# A nanobody against a RelE/ParE family toxin

The target, a RelE/ParE family toxin from a gammaproteobacterial type II toxin-antitoxin system: MSKLVLVFVNGADDEFKKDLSRQAQEKFATDLAMMMDGLKPLSDSKPMSGLGKGVLELKKNGRPAYRCVYVIRNGTIYVLHAFSKTSNGTSKANETTIKSRYKSIP

The starting nanobody: EVQLVESGGRLVRTGGSLRLSCAASGSTFPGLAIGWFRQAPGKEREVVALILGDEALKWHADFVKGRFTISRDNAKNTVYLQMNSLKPEDTAVYYCAAFDLDLFRFYWGQGTQVTVSS

Predicted complex (target, then binder):
Amino acid sequence: MSKLVLVFVNGADDEFKKDLSRQAQEKFATDLAMMMDGLKPLSDSKPMSGLGKGVLELKKNGRPAYRCVYVIRNGTIYVLHAFSKTSNGTSKANETTIKSRYKSIP
Amino acid sequence: EVQLVESGGRLVRTGGSLRLSCAASGSTFPGLAIGWFRQAPGKEREVVALILGDEALKWHADFVKGRFTISRDNAKNTVYLQMNSLKPEDTAVYYCAAFDLDLFRFYWGQGTQVTVSS
Repeated sequence: MSKLVLVFVNGADDEFKKDLSRQAQEKFATDLAMMMDGLKPLSDSKPMSGLGKGVLELKKNGRPAYRCVYVIRNGTIYVLHAFSKTSNGTSKANETTIKSRYKSIP
Repeated sequence: EVQLVESGGRLVRTGGSLRLSCAASGSTFPGLAIGWFRQAPGKEREVVALILGDEALKWHADFVKGRFTISRDNAKNTVYLQMNSLKPEDTAVYYCAAFDLDLFRFYWGQGTQVTVSS
């Protein structure tokens, strides 16, 4: 099985470290490491329609809930956005960030 | 850098029990996930069980649920896989793996053979 390279796009690394709880960081990092070795992630992974071809999200439910959005292209896992889910306007801001970063990957 | 040494693999009878050990050296800082994988001849390597560094999350594959239990002894820097109700299908080389969550890398042990006879 081919190994994949991991890239955090345009500040997604800062989001991953600062905007996720420690437990969410550990869970999503394990998922990413497994995918780098060609294994399925442990977390539920769901397509996100309208945000870019092949864009998926890893989910950690709870209060707050957390998401890690990624796409795999040409042997690379691009992490586009990591965030906590909140009410009011968060989904539009998050979608804008995801779309913008998706367009920026090669 | 993490070094992993597996031990405990041997021949056991169907229905028997076995405990595998994985001694880790180098680093055991928070966020290091460690776990067990297995590979039978002619099959792909598959994840058996994982444990995150603080034991807040343990995960077991459905095919071993209720039979295998992962645990950790932080004082000995050792992770265990308790294997009960063993079946011939569990015959495989069992690998210990650690995930460096900061570098997103696997470190693999050399493997230990488990053989379950009927």

The site centres on a helical stretch of the target, running from charged Arg22, Glu26 and Lys27 past Thr30 to nonpolar Ala33 and Met34. Target Leu6, Phe8, Phe16, Leu39 and Leu42 add hydrophobic surface. Numbering is sequential along each chain, not by an antibody scheme. Every structure, gain, loss and tie here is computed rather than measured.

## The CDR2 side

D54Q replaces binder Asp54, which sits near the like-charged target Glu26. Keep or toss?

Prediction: Either; binding is about the same, and the start remains the running best. Gln54 removes the charge and makes a backbone hydrogen bond with target Glu26, so the repulsion probably costs little.

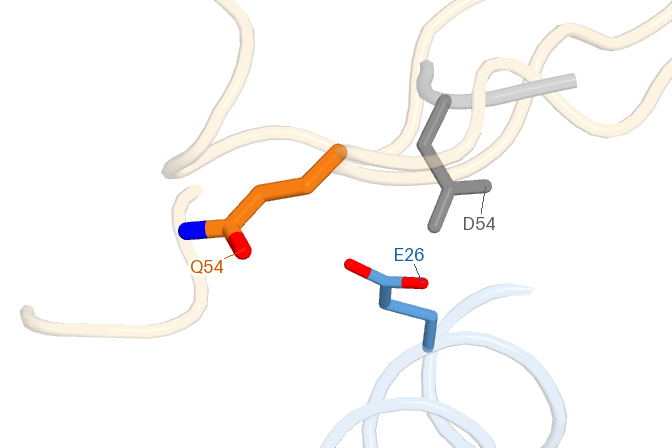
D54Q beside target Glu26, with the old side chain gray, the new one orange and the target's residues blue. Here and below, any dashes link polar atoms that lie close in one sampled model; the discussion ignores those that don't recur across predictions.

Binder Leu52 grazes target Glu26, Lys27 and Thr30, while binder Leu101 rests on target Glu26 and Ala29. Would L52R with L101D tighten or loosen the modelled grip?

Prediction: Neither, likely, and neither is carried forward. Arg52 forms a salt bridge with target Glu26 but nears the positive target Arg22, and Asp101 has no lasting contact. Gains and losses may cancel.

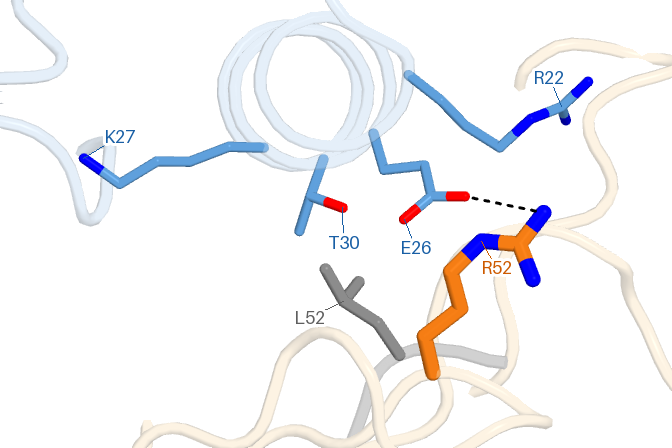
L52R with target Arg22, Glu26, Lys27 and Thr30.

Binder Leu32, in CDR1, and Leu57 have no stable partners on the target. What does combining L32A and L57E do to predicted binding?

Prediction: It strengthens binding, and this variant becomes the running best. Ala32 only brushes target Glu26, and Glu57 brushes target Lys27 and Lys60. An acid near two lysines plausibly helps, but neither substitution can be credited alone.

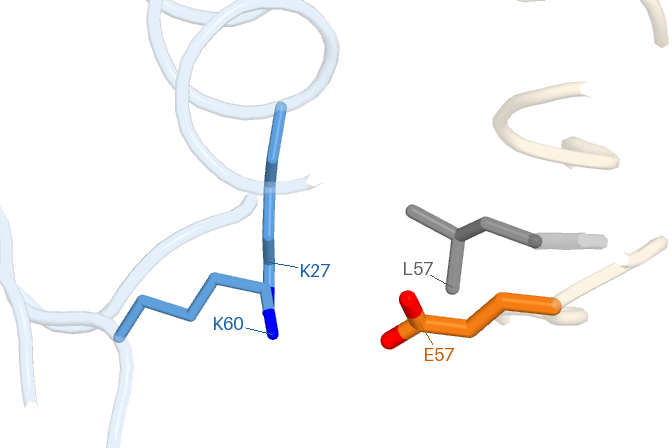
L57E with target Lys27 and Lys60.

L50E puts an acid where binder Leu50 leans on target Leu42. Keep or toss?

Prediction: Toss; binding worsens. Glu50 trades that contact for packing and a hydrogen bond with target Thr30. One hydrogen bond probably cannot repay the cost of partly burying a charge.

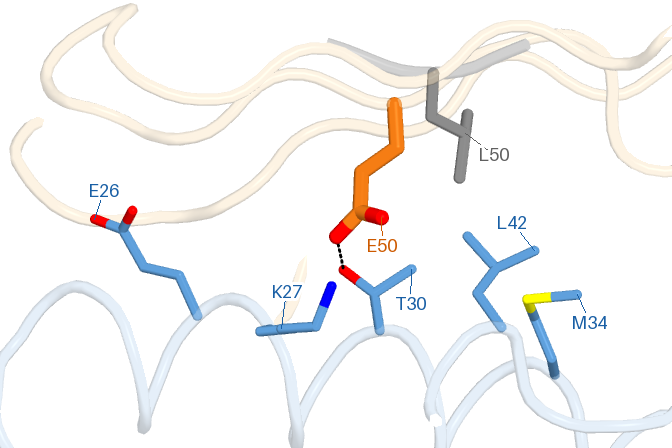
L50E with target Thr30, Met34 and Leu42.

Binder Leu52 now lies against target Lys27 and Leu42. Would L52I tighten or loosen the modelled grip?

Prediction: Probably neither, so Leu52 stays. Ile52 meets target Glu26 and Lys27, suggesting that a nonpolar side chain of equal size serves about as well.

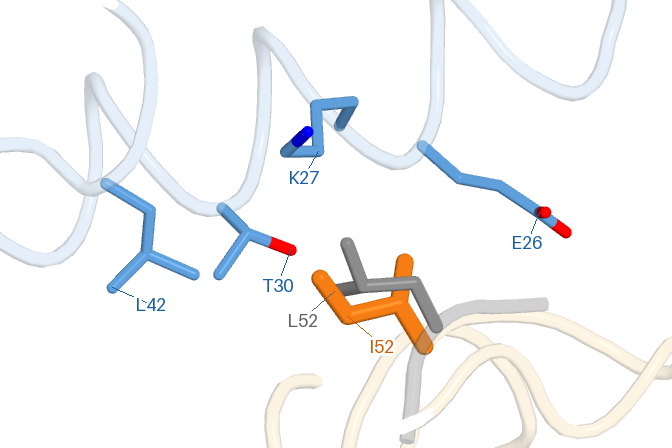
L52I with target Glu26, Lys27, Thr30 and Leu42.

## CDR3 and CDR2 along the helix

Binder Phe106, in CDR3, covers target Ala33 and Met34. What does F106L do to predicted binding?

Prediction: It strengthens binding and joins the running best. Leu106 touches target Met34 and Asp37, while binder Phe99 gains target Met34 and binder Leu101 gains target Glu26 and Ala29. The smaller side chain may let the loop settle against the helix.

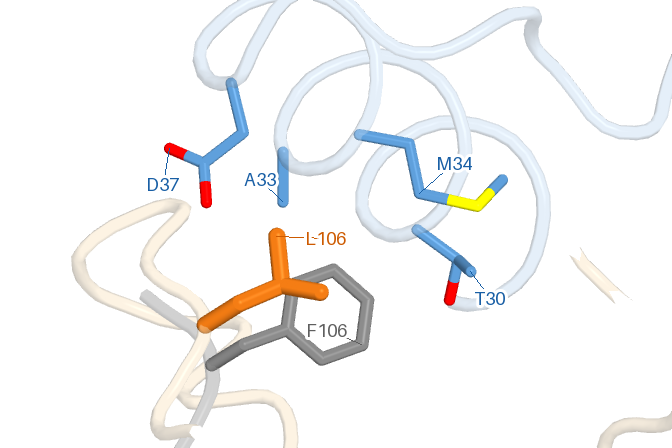
F106L with target Thr30, Ala33, Met34 and Asp37.

E57H replaces binder Glu57, which has no persistent target contact at this stage. Keep or toss?

Prediction: Either; binding is essentially unaffected, and Glu57 stays. His57 rests against target Gln23 and hydrogen-bonds to it, perhaps only replacing bonds that both would make with water.

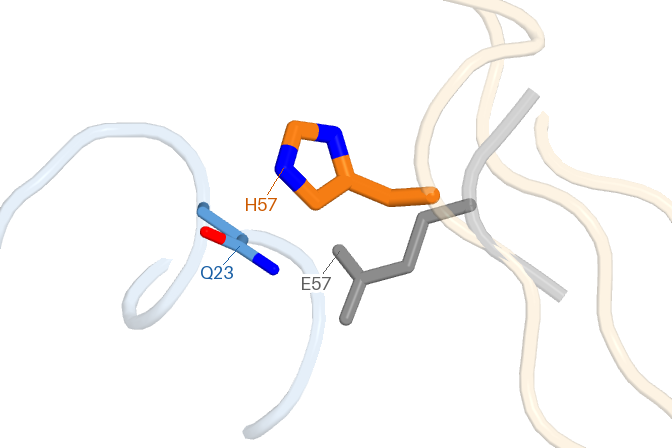
E57H with target Gln23.

Binder Glu57 still lacks a firm partner, and binder Leu101 touches target Glu26, Ala29 and Thr30. Would E57L with L101Y tighten or loosen the modelled grip?

Prediction: Loosen it, so both are dropped. Leu57 finds no partner either, Tyr101 holds target Glu26 and Ala29 but not Thr30, and binder Phe104 loses target Ala33. The lost charge, the added ring or both could be responsible.

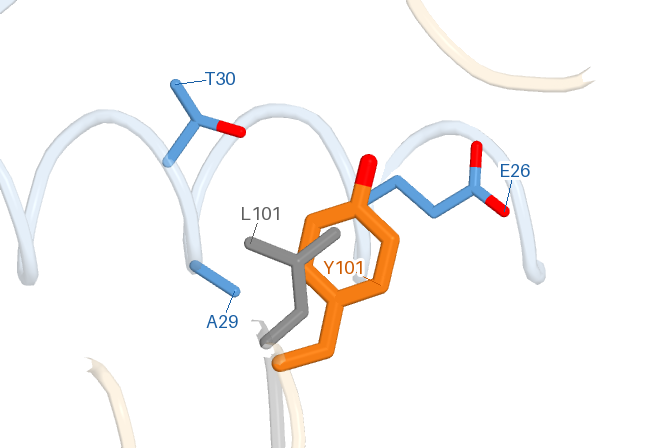
L101Y with target Glu26, Ala29 and Thr30.

Binder Leu106 sits against target Met34 and Asp37. What does L106W do to predicted binding?

Prediction: It weakens binding greatly. Trp106 touches target Ala33 instead, binder Phe99 loses target Thr30 and Met34, and binder Leu50 loses target Leu42. Despite some new contacts elsewhere, the bulky indole seems to disrupt the surrounding packing.

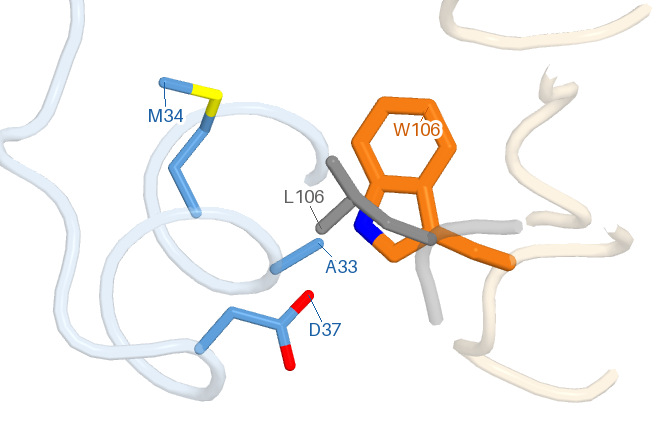
L106W with target Ala33, Met34 and Asp37.

L106Y replaces the same leucine, beside target Met34 and Asp37, with tyrosine. Keep or toss?

Prediction: Toss; binding worsens sharply. Tyr106 meets target Ala33 and the nanobody shifts, parting binder Phe37 from target Met34 and binder Leu50 from target Leu42. The ring apparently needs more room than this spot offers.

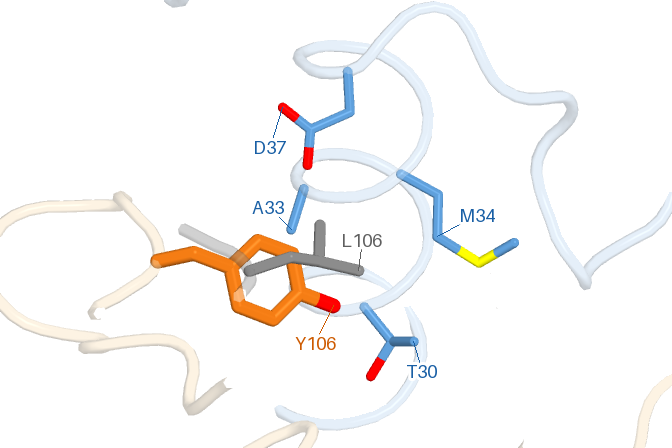
L106Y with target Thr30, Ala33, Met34 and Asp37.

Binder Phe99 spans target Thr30, Ala33 and Met34. Would F99L tighten or loosen the modelled grip?

Prediction: Tighten it, giving a new running best. Leu99 lies against target Glu26 and Ala29. Binder Ala33 and Leu52 also reach target Glu26, although a few contacts elsewhere lapse. Removing the ring may seat the nanobody better on this part of the helix.

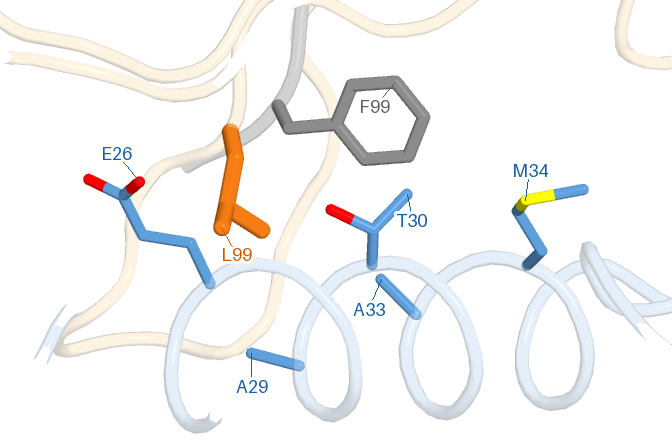
F99L with target Glu26, Ala29, Thr30, Ala33 and Met34.

## Around target Glu26

Binder Ala33 touches target Glu26, and binder Leu52 touches target Gln23 and Glu26. What does pairing A33V with L52R do to predicted binding?

Prediction: It weakens binding, and neither is kept. Val33 retains its contact, but Arg52 only skims the target. A salt bridge now present in the running best, from binder Glu57 to target Lys60, disappears, as does a backbone hydrogen bond from binder Gly53 to target Glu26. Either larger side chain might displace CDR2.

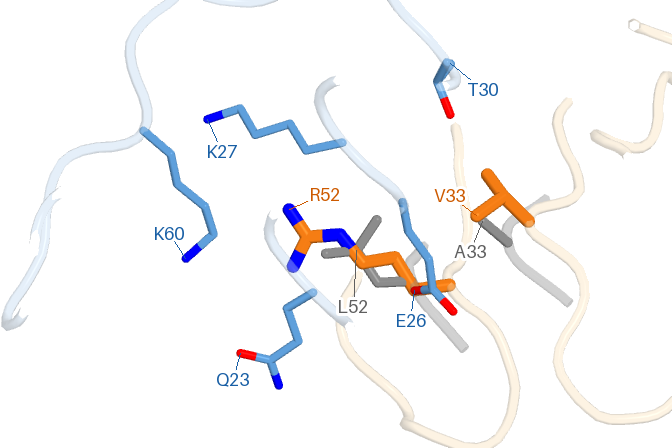
L52R and A33V with target Gln23, Glu26, Lys27, Thr30 and Lys60.

L52R alone replaces the leucine lying on target Gln23 and Glu26. Keep or toss?

Prediction: Toss; binding is far worse. Arg52 rests on target Glu26 without a salt bridge, and binder Glu57 again loses target Lys60. The earlier neutral variant with L52R and L101D has no Glu57 bridge to lose, which may explain why arginine is tolerated there.

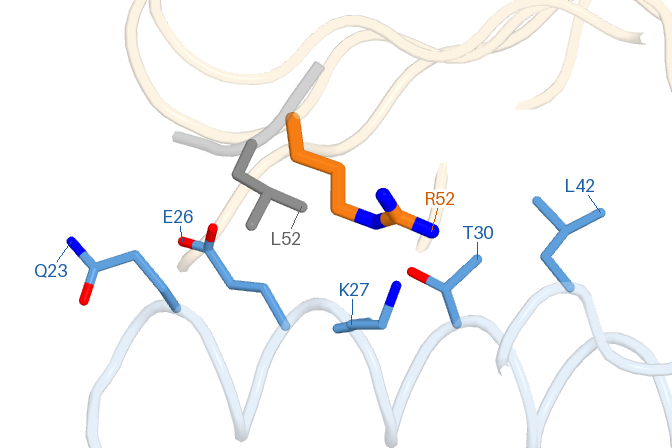
L52R with target Gln23, Glu26, Lys27, Thr30 and Leu42.

Binder Leu101 now nestles against target Arg22, Gln25 and Glu26. Would L101Y alone tighten or loosen the modelled grip?

Prediction: Loosen it, so Leu101 stays. Tyr101 contacts target Glu26 and Ala29, giving up the other two partners. Leucine probably fits the carbon stems of these long polar side chains better, and tyrosine may also contribute to the earlier loss with E57L.

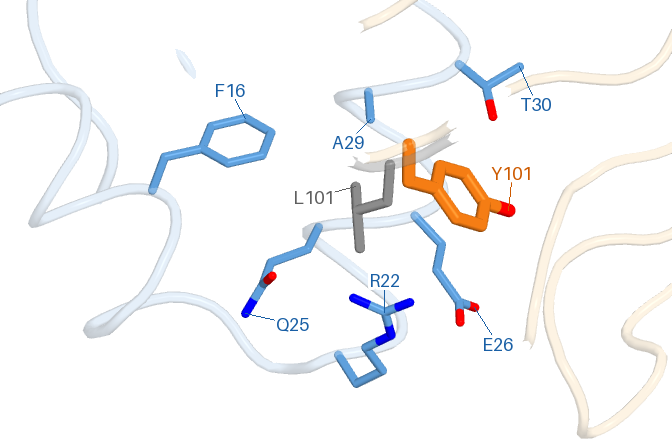
L101Y with target Arg22, Gln25, Glu26 and Ala29.

## CDR3 and the nonpolar surface

L106Y returns with binder Leu99 in place and Leu106 touching target Ala33 and Met34. Keep or toss?

Prediction: Toss; binding again falls steeply. Tyr106 retains both partners, but binder Ala33, Leu50 and Leu52 lose target Glu26, Thr30 and Gln23, respectively. The cost of fitting the ring seems to fall on other loops.

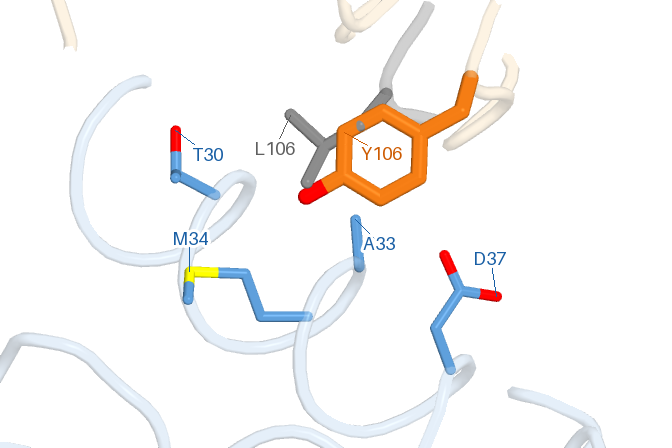
L106Y with target Thr30, Ala33, Met34 and Asp37.

Binder Phe104 sits among target Leu6, Phe8, Phe16, Ala29 and Leu32. Would F104I tighten or loosen the modelled grip?

Prediction: Neither, likely, and Phe104 stays. Ile104 gives up target Phe16 and Leu32, keeps the others and adds target Ala33. This patch appears to accept a sizeable hydrophobic group with or without a ring.

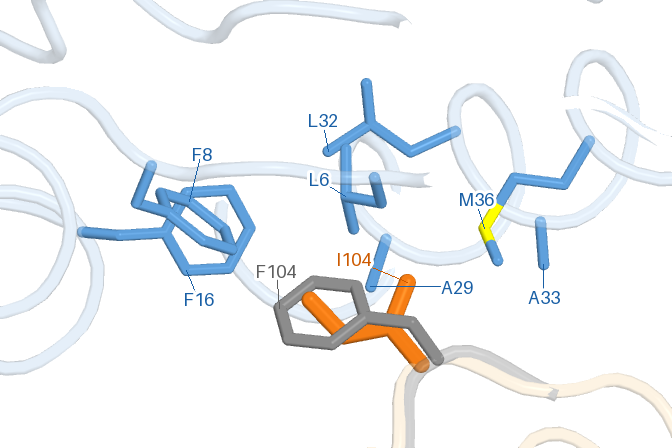
F104I with target Leu6, Phe8, Phe16, Ala29, Leu32 and Ala33.

Binder Leu99 rests on target Glu26 and Ala29. What does L99D do to predicted binding?

Prediction: It weakens binding, so Leu99 stays. Asp99 exchanges both contacts for a hydrogen bond to target Thr30. As at binder position 50, that bond probably cannot offset lost packing and stripping water from an acid.

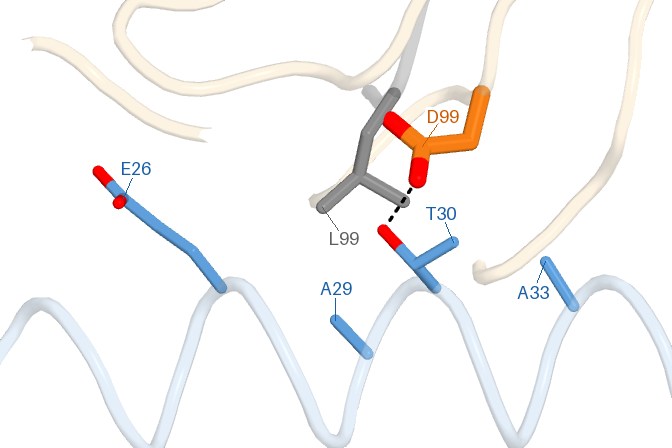
L99D with target Glu26, Ala29, Thr30 and Ala33.

## The whole interface

The overall best design carries L32A, L57E, F99L and F106L. It is predicted to bind far better than the start, with a confidently modelled interface.

Its sequence: EVQLVESGGRLVRTGGSLRLSCAASGSTFPGAAIGWFRQAPGKEREVVALILGDEAEKWHADFVKGRFTISRDNAKNTVYLQMNSLKPEDTAVYYCAALDLDLFRLYWGQGTQVTVSS

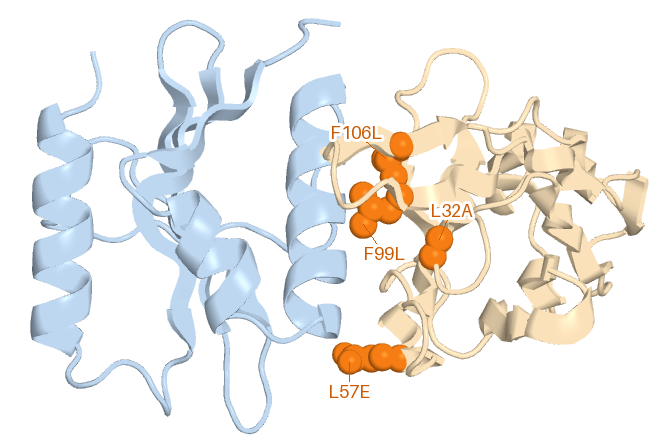
The final complex, with the target pale blue, the binder pale orange and the side chains that differ from the start as orange spheres.

The predictions favor medium-sized aliphatic side chains along the target helix. Leucine is preferred to phenylalanine at binder position 106, on target Ala33 and Met34, and at 99, on target Glu26 and Ala29. Leucine also suits binder positions 50 and 101, and either leucine or isoleucine suits 52. Binder position 104 takes phenylalanine or isoleucine against target Leu6 and Phe8. Binder Phe37, Val47, Trp59 and Trp108 together cover target Met34, Leu39 and Leu42, though no variant tests them.

At the edge, the predictions favor binder Ala32 and Glu57 as a pair, with Glu57 ultimately bridging to target Lys60, although histidine does as well at an earlier stage. They disfavor tyrosine at binder position 101 and acids at 50 or 99, even when those acids add a hydrogen bond. The largest predicted penalties come from tyrosine or tryptophan at 106 and, in the final design, arginine alone at 52.